# Fitting a nanobody to a helical face of prephenate dehydrogenase

A protein surface that mixes oily and charged side chains poses two problems at once. A binder has to cover the nonpolar patches, and it has to compensate any charges that it pulls away from water. Here the surface is a mostly helical face of prephenate dehydrogenase from Alteromonadaceae, and the binder is a 125-residue nanobody. All structures and binding outcomes below are computed rather than measured.

The target sequence: MNQVIDSLKQNLQLLYRKALDADARLDQLSAQGKGKFQQIFPAHAGFGTDNTRFSPYVAEVAEQVLQIEQAIDTPEPELIADTVKKMELLFSTLANFSASLKS

The starting nanobody: QVQLQESGGGLVQAGGSLRLSCAASGRTDLVFAMGWFRQAPGKEREFVATINLINGKTYYTDSVKGRFTISRDNAKNTVYLQMNSLKPDDTAVYYCAAGFADYDNYDKASKYRYWGQGTQVTVSS

A model of the two together, with the target as the first chain:
Amino acid sequence: MNQVIDSLKQNLQLLYRKALDADARLDQLSAQGKGKFQQIFPAHAGFGTDNTRFSPYVAEVAEQVLQIEQAIDTPEPELIADTVKKMELLFSTLANFSASLKS
Amino acid sequence: QVQLQESGGGLVQAGGSLRLSCAASGRTDLVFAMGWFRQAPGKEREFVATINLINGKTYYTDSVKGRFTISRDNAKNTVYLQMNSLKPDDTAVYYCAAGFADYDNYDKASKYRYWGQGTQVTVSS
């Protein structure tokens, strides 16, 4: 369990860095009048957050990592799986966003 | 568990300056932002300033822009609030807060997990 939590924290720190960089680029595009951005994820993706920027979604995942760390007993397997899924969605979407900037 | 210790409050005349410090200790690996809130008697706690510890970006409430500067010393896990041109309306207990910051929630107290006990700032006319 501690190894899983440490891995989640390491990935979270990397994810936060990528999200903050992406949000800065989105701010630059918005300041140039490049239109209005849609929400990063649709509601059925499982996030409670509804935002046109990445870092609020990473903050939601950070709260889930904290819940996993604070569990007195073994955390619910579904919480761990949901956390990993959300991290994978965020990494993938950030990579696609970064790739789209090269066109 | 993260502990926050404020210092630097006191009594100052209007137009004067104070520098607040907040030192963080303990498990700081999920502390991505540190900032300041304040609460005057009979009022709600309000956002003052925050700094993102990952990218260095700073945010301020409108009433303190140009007068207050938030900064950090990563070697000491410490943030500072330099308060210049103080007004009687700045009188409050100033609380250090630590947690997460993002574009929509940097000014939301509910997004800061850890809090100091507060330091009194009193600005006399």
């Amino acid at each position: 369990m501690n190894q899983v939590i440490d891995s989640l924290k390491q990935n979270l720190q990397l994810l936060y860095r990528k999200a903050l960089d992406a949000d800065a680029r989105l701010d630059q595009l918005s300041a140039q009048g490049k239109g209005k951005f849609q929400q990063i994820f649709p509601a059925h993706a499982g996030f409670g957050t509804d935002n046109t920027r990445f870092s609020p979604y990473v903050a939601e995942v950070a709260e889930q990592v904290l819940q996993i760390e604070q569990a007195i007993d073994t955390p619910e397997p579904e919480l761990i799986a949901d956390t990993v899924k959300k991290m994978e969605l965020l990494f993938s979407t950030l990579a696609n966003f970064s790739a789209s900037l090269k066109s | 568990q993260v502990q926050l210790q404020e210092s630097g409050g006191g009594l100052v005349q209007a137009g004067g300056s104070l520098r607040l410090s907040c030192a963080a200790s303990g498990r700081t690996d999920l502390v991505f932002a540190m900032g300041w809130f304040r609460q005057a008697p009979g009022k709600e706690r309000e956002f003052v300033a925050t700094i993102n510890l990952i990218n260095g970006k700073t945010y301020y409430t409108d009433s303190v822009k140009g007068r207050f500067t938030i900064s950090r010393d990563n070697a000491k896990n410490t943030v500072y609030l330099q308060m210049n041109s103080l007004k009687p309306d700045d009188t409050a207990v100033y609380y250090c807060a630590a947690g997460f910051a993002d574009y929509d929630n940097y000014d939301k107290a509910s997004k800061y997990r850890y809090w100091g006990q507060g330091t009194q700032v009193t600005v006399s006319s």

Numbering runs sequentially along each chain, without an antibody scheme. Each design mutates the best one so far, called the current lead, within the binding loops CDR1, CDR2 and CDR3.

## CDR2 and CDR3 against the helices

Is binding preserved with I54→Y + D104→A + R113→H? Preserved and greatly improved, the prediction says, so this becomes the current lead. Y54 loses a backbone hydrogen bond to target R17, but packs against target Y16 as well as R17 and L20. A104 gives up a hydrogen bond to target N51, and H113 trades a salt bridge with target E63 for a hydrogen bond and packing. Broader packing may explain the gain, though no single mutation can claim it.

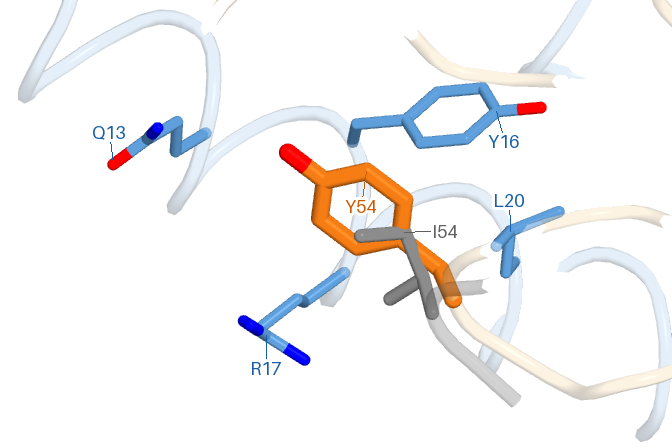
I54→Y beside target Y16, R17 and L20, with the old side chain gray, the new one orange and target residues blue. The close-ups each come from a single predicted structure, whose polar contacts are dashed; the text goes by what most predictions agree on, which may be fewer bonds.

How does F100→P + Y103→R alter recognition of the target? Predicted recognition worsens sharply, and no reliable binding arrangement emerges. In the current lead, F100 rests on target A62, E63 and L66, while Y103 contacts target N51, R53 and P56. Proline removes an aromatic ring and constrains the backbone, a plausible cost, but the two mutations are not separated here.

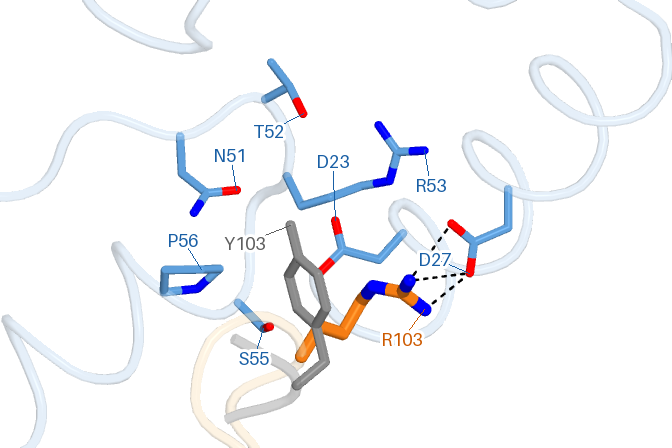
Y103→R among target D23, D27, N51, R53 and P56.

## The aromatic residues of CDR1 and CDR3

Does D29→G + F32→I leave binding intact? No, modelled binding is badly impaired, and the nanobody cannot be placed with confidence. The lead's D29 makes a backbone hydrogen bond to target Q13, and its F32 nestles among target L12, Y16, V58 and A62. Isoleucine may fill that space poorly, while glycine may loosen the loop.

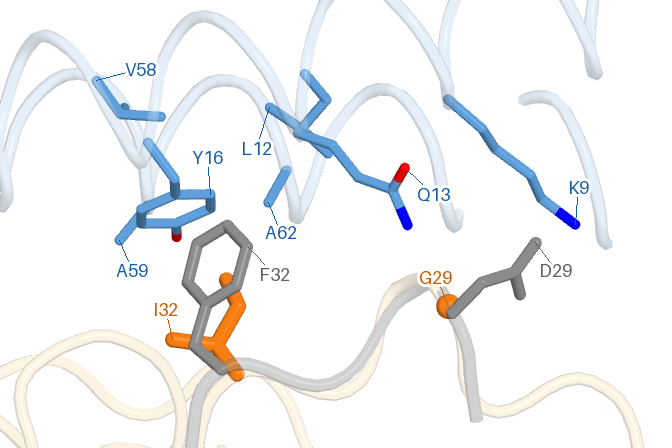
D29→G + F32→I near target L12, Q13, Y16, V58 and A62.

True or false: Y103→W + A104→R + K111→F would boost affinity? False; predicted affinity drops steeply, with no trustworthy complex. Tryptophan lacks the hydroxyl of Y103, a residue that hydrogen-bonds to target N51. The binder's A104 and K111 only graze target N51 and E63, respectively, so their contacts say little about the failure.

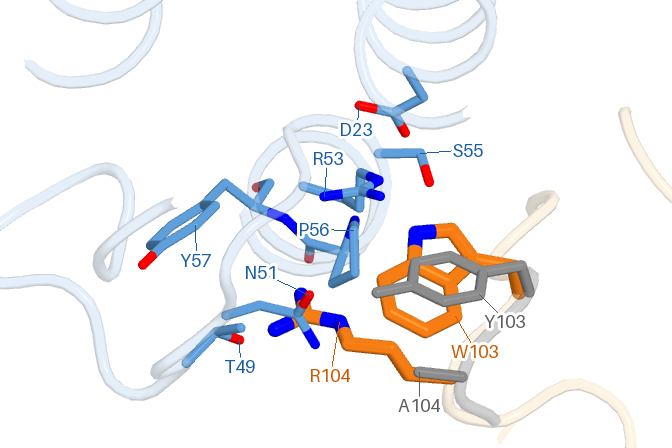
Y103→W + A104→R, laid onto the earlier design's pose, near target N51, R53 and P56.

Is binding preserved in the F100→L + H113→R design? No, it is predicted to be much reduced, and the docking becomes uncertain. Both original side chains lie against target E63 and L66. Arginine at 113 is compatible with the starting complex, so suspicion leans toward leucine, which lacks phenylalanine's broad, flat face.

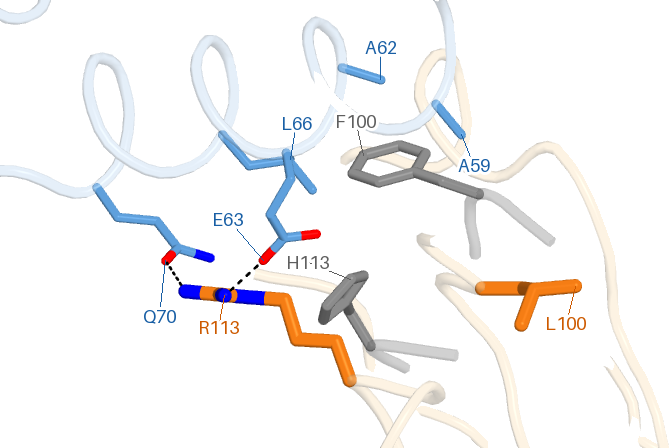
F100→L + H113→R opposite target A62, E63 and L66.

What does F32→M + K111→N do to recognition? It becomes far worse in the model, which finds no dependable fit. The lead's K111 hardly reaches target E63, whereas its F32 touches four largely nonpolar target residues. Exchanging that rigid ring for flexible methionine seems the likelier cost.

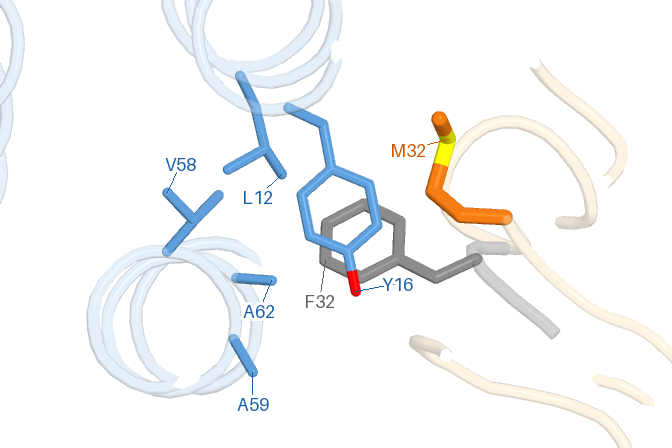
F32→M among target L12, Y16, V58, A59 and A62.

Does L30→Y + F32→R leave binding intact? No, computed binding suffers heavily, leaving no credible geometry. Tyrosine adds bulk where L30 meets target K9 and L12. Arginine brings a charge to the nonpolar patch that F32 occupies, where shedding water would probably be expensive.

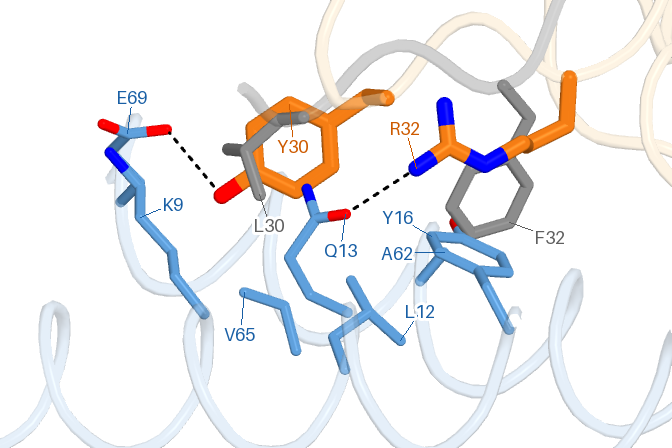
L30→Y + F32→R near target K9, L12, Y16 and A62.

## The polar rim

True or false: N52→D + Y103→R would raise affinity? True, predicted affinity goes up, and both mutations join the current lead. D52 keeps the hydrogen bond to target Y16 and adds packing there. R103 loses the hydrogen bond to target N51 but forms salt bridges with target D23 and D27. It still lies against target P56 and R53, despite the latter's positive charge. This suggests that proline was the main problem in F100→P + Y103→R.

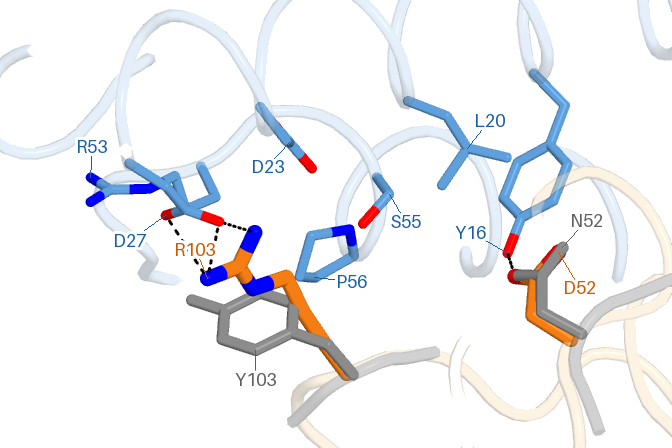
N52→D + Y103→R with target Y16, D23, D27, R53 and P56.

Is binding preserved with R27→E + N55→I? No, it is expected to be much weaker. Binder R27 sits close to the positive target K9 but forms a salt bridge with target E69, and glutamate turns that attraction into likely repulsion. I55 keeps the contact with target L20, while elsewhere binder R103 loses its bridge to target D23.

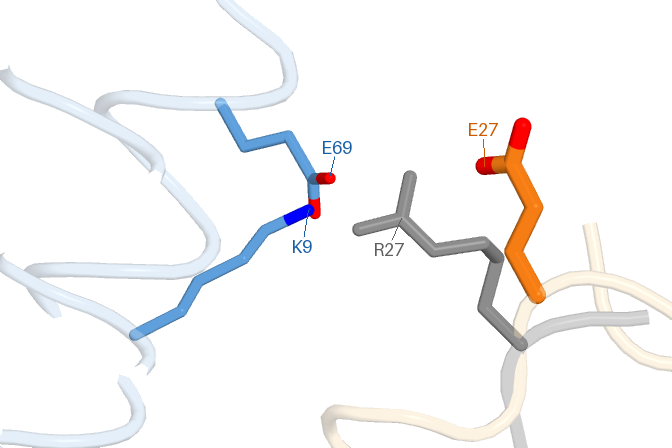
R27→E near target K9 and E69.

How does D102→E + R103→I change recognition? Predicted recognition deteriorates severely, with no convincing placement. Isoleucine cannot reproduce arginine's salt bridges to target D23 and D27. Glutamate keeps the charge of D102, but its extra length may fit poorly against target P56 and A59.

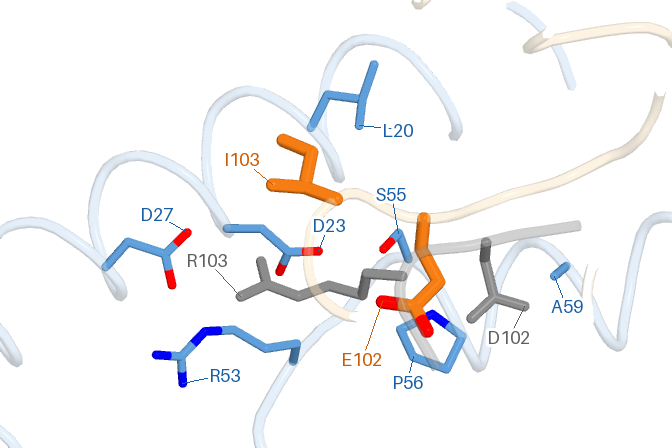
D102→E + R103→I near target D23, D27, R53, P56 and A59.

Does F32→I + N55→H + R103→T leave binding intact? No, it impairs modelled binding. Of five target packing partners, position 32 keeps only Y16. H55 reaches target D21 as well as L20, and T103 hydrogen-bonds to target D23, R53 and S55. These additions apparently cannot repay the lost packing and salt bridges, or binder D52's lost hold on target Y16.

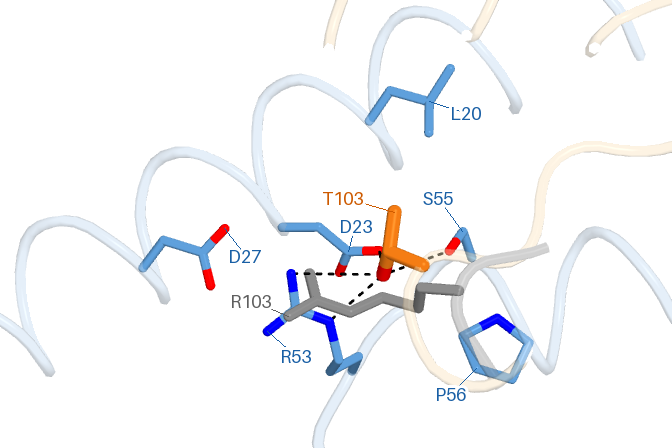
R103→T among target D23, D27, R53 and S55.

## Around target Y16, L20 and P56

True or false: D29→H + N55→D would strengthen binding? True, computed affinity rises, making this the current lead. The contacts do not explain why. H29 loses the backbone hydrogen bond to target Q13 and finds no lasting partner, while D55 rests on target L20 just as asparagine does. Contact with target L12 passes from binder F32 to binder L30.

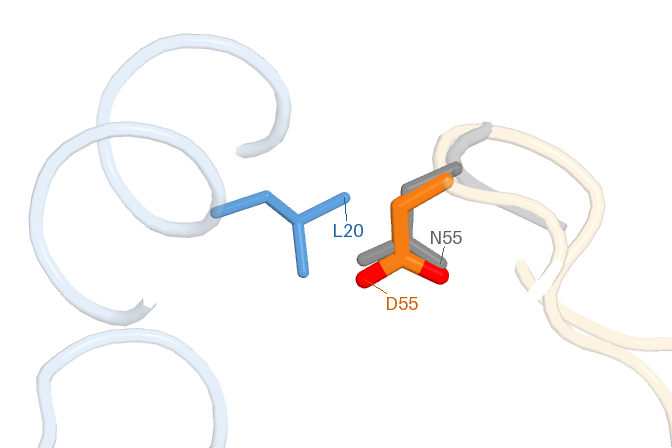
N55→D beside target L20.

Is binding preserved with T28→S + F32→W + D55→N? No, predicted binding is reduced. W32 keeps the contacts with target Y16, V58, A59 and A62, S28 still only brushes target K9, and N55 stays on target L20. Binder F100 does lose contact with target E63. The larger ring may shift the fit, or reversing the mutation at 55 may matter.

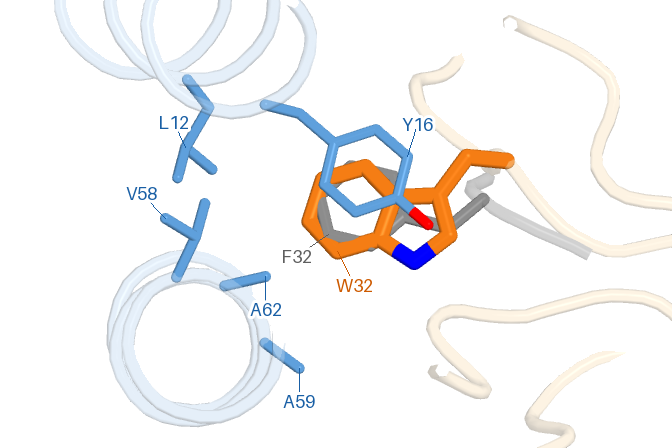
F32→W among target Y16, V58, A59 and A62.

How does Y54→G + K111→R affect recognition? Modelled recognition worsens greatly. G54 makes a backbone hydrogen bond to target R17 but has no side chain to cover target Y16, R17 and L20. R111 retains a positive charge yet loses the salt bridge that K111 makes with target E63 in this lead. Both losses could contribute.

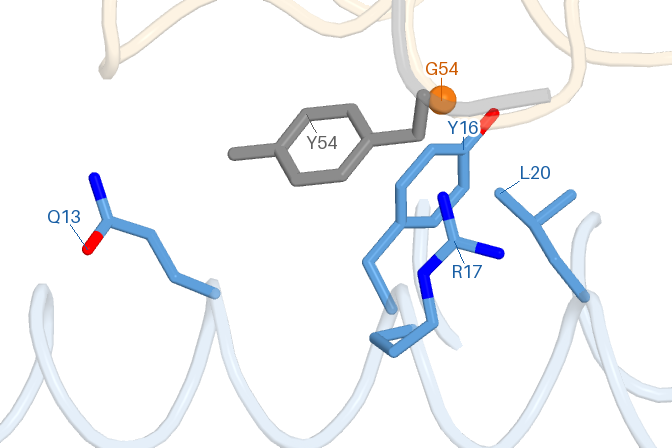
Y54→G beside target Q13, Y16, R17 and L20.

Does F32→L + D102→N + R103→L leave binding intact? No, predicted binding falls drastically, and the complex is too uncertain to interpret. The design removes the ring facing target Y16, neutralises the residue on target P56 and A59, and discards the charge paired with target D23 and D27. The blame cannot be apportioned.

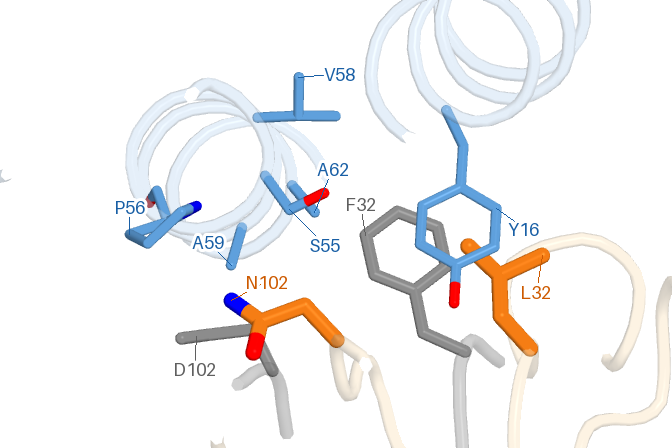
F32→L + D102→N near target Y16, P56, V58, A59 and A62.

True or false: Y54→F + R103→K would boost affinity? False; expected affinity goes down. F54 retains tyrosine's packing and adds target Q13. K103 bridges only to target D27 and stops packing against target R53 and P56, while remaining near R53's like charge. Arginine's broad guanidinium group appears better at spanning two acids, though the missing tyrosine hydroxyl could also count.

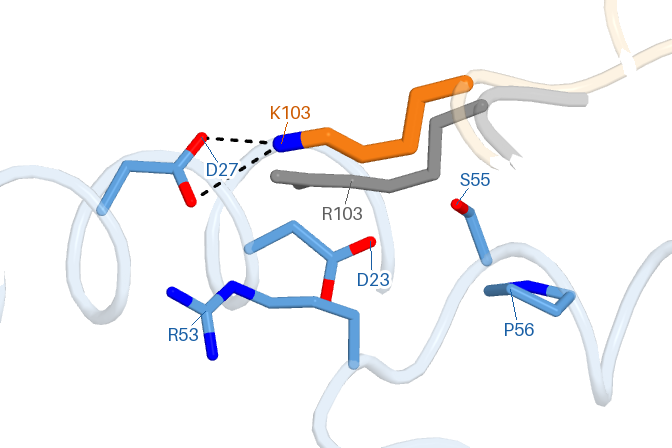
R103→K among target D23, D27, R53 and P56.

## The whole interface

The best design carries D29→H + N52→D + I54→Y + N55→D + Y103→R + D104→A + R113→H. It is predicted to bind far better than the start, with a confidently modelled interface.

Its sequence: QVQLQESGGGLVQAGGSLRLSCAASGRTHLVFAMGWFRQAPGKEREFVATIDLYDGKTYYTDSVKGRFTISRDNAKNTVYLQMNSLKPDDTAVYYCAAGFADRANYDKASKYHYWGQGTQVTVSS

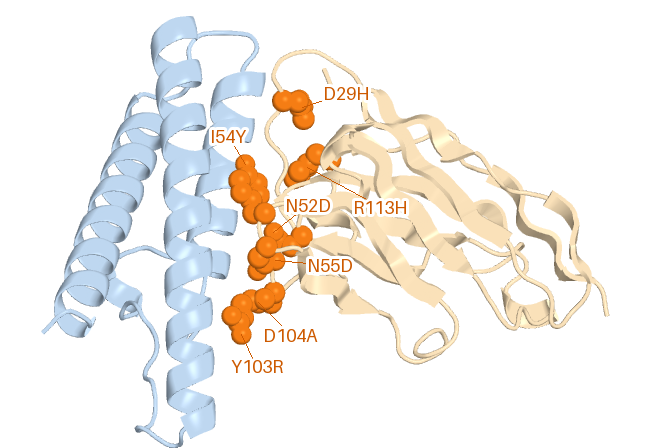
The final complex, with the target pale blue, the binder pale orange and side chains that differ from the start as orange spheres.

The predictions favor three aromatic binder residues against the helices: F32 on target Y16, V58, A59 and A62; Y54 on target Y16, R17 and L20; and F100 on target A62, E63 and L66. Binder L30 extends this packing to target L12.

Around them, the favored polar residues have specific partners. Binder R103 spans target D23 and D27, binder K57 also pairs with D27, and binder K111 and H113 engage target E63. Binder D52 hydrogen-bonds to target Y16, while the compact D102 and A104 sit against target P56.

The changes to avoid are replacing F32 or F100, stripping the side chain from 54, exchanging R103 even for lysine, and putting an acid near target E69. Because every design combines mutations, each of these preferences is an inference from the overall pattern.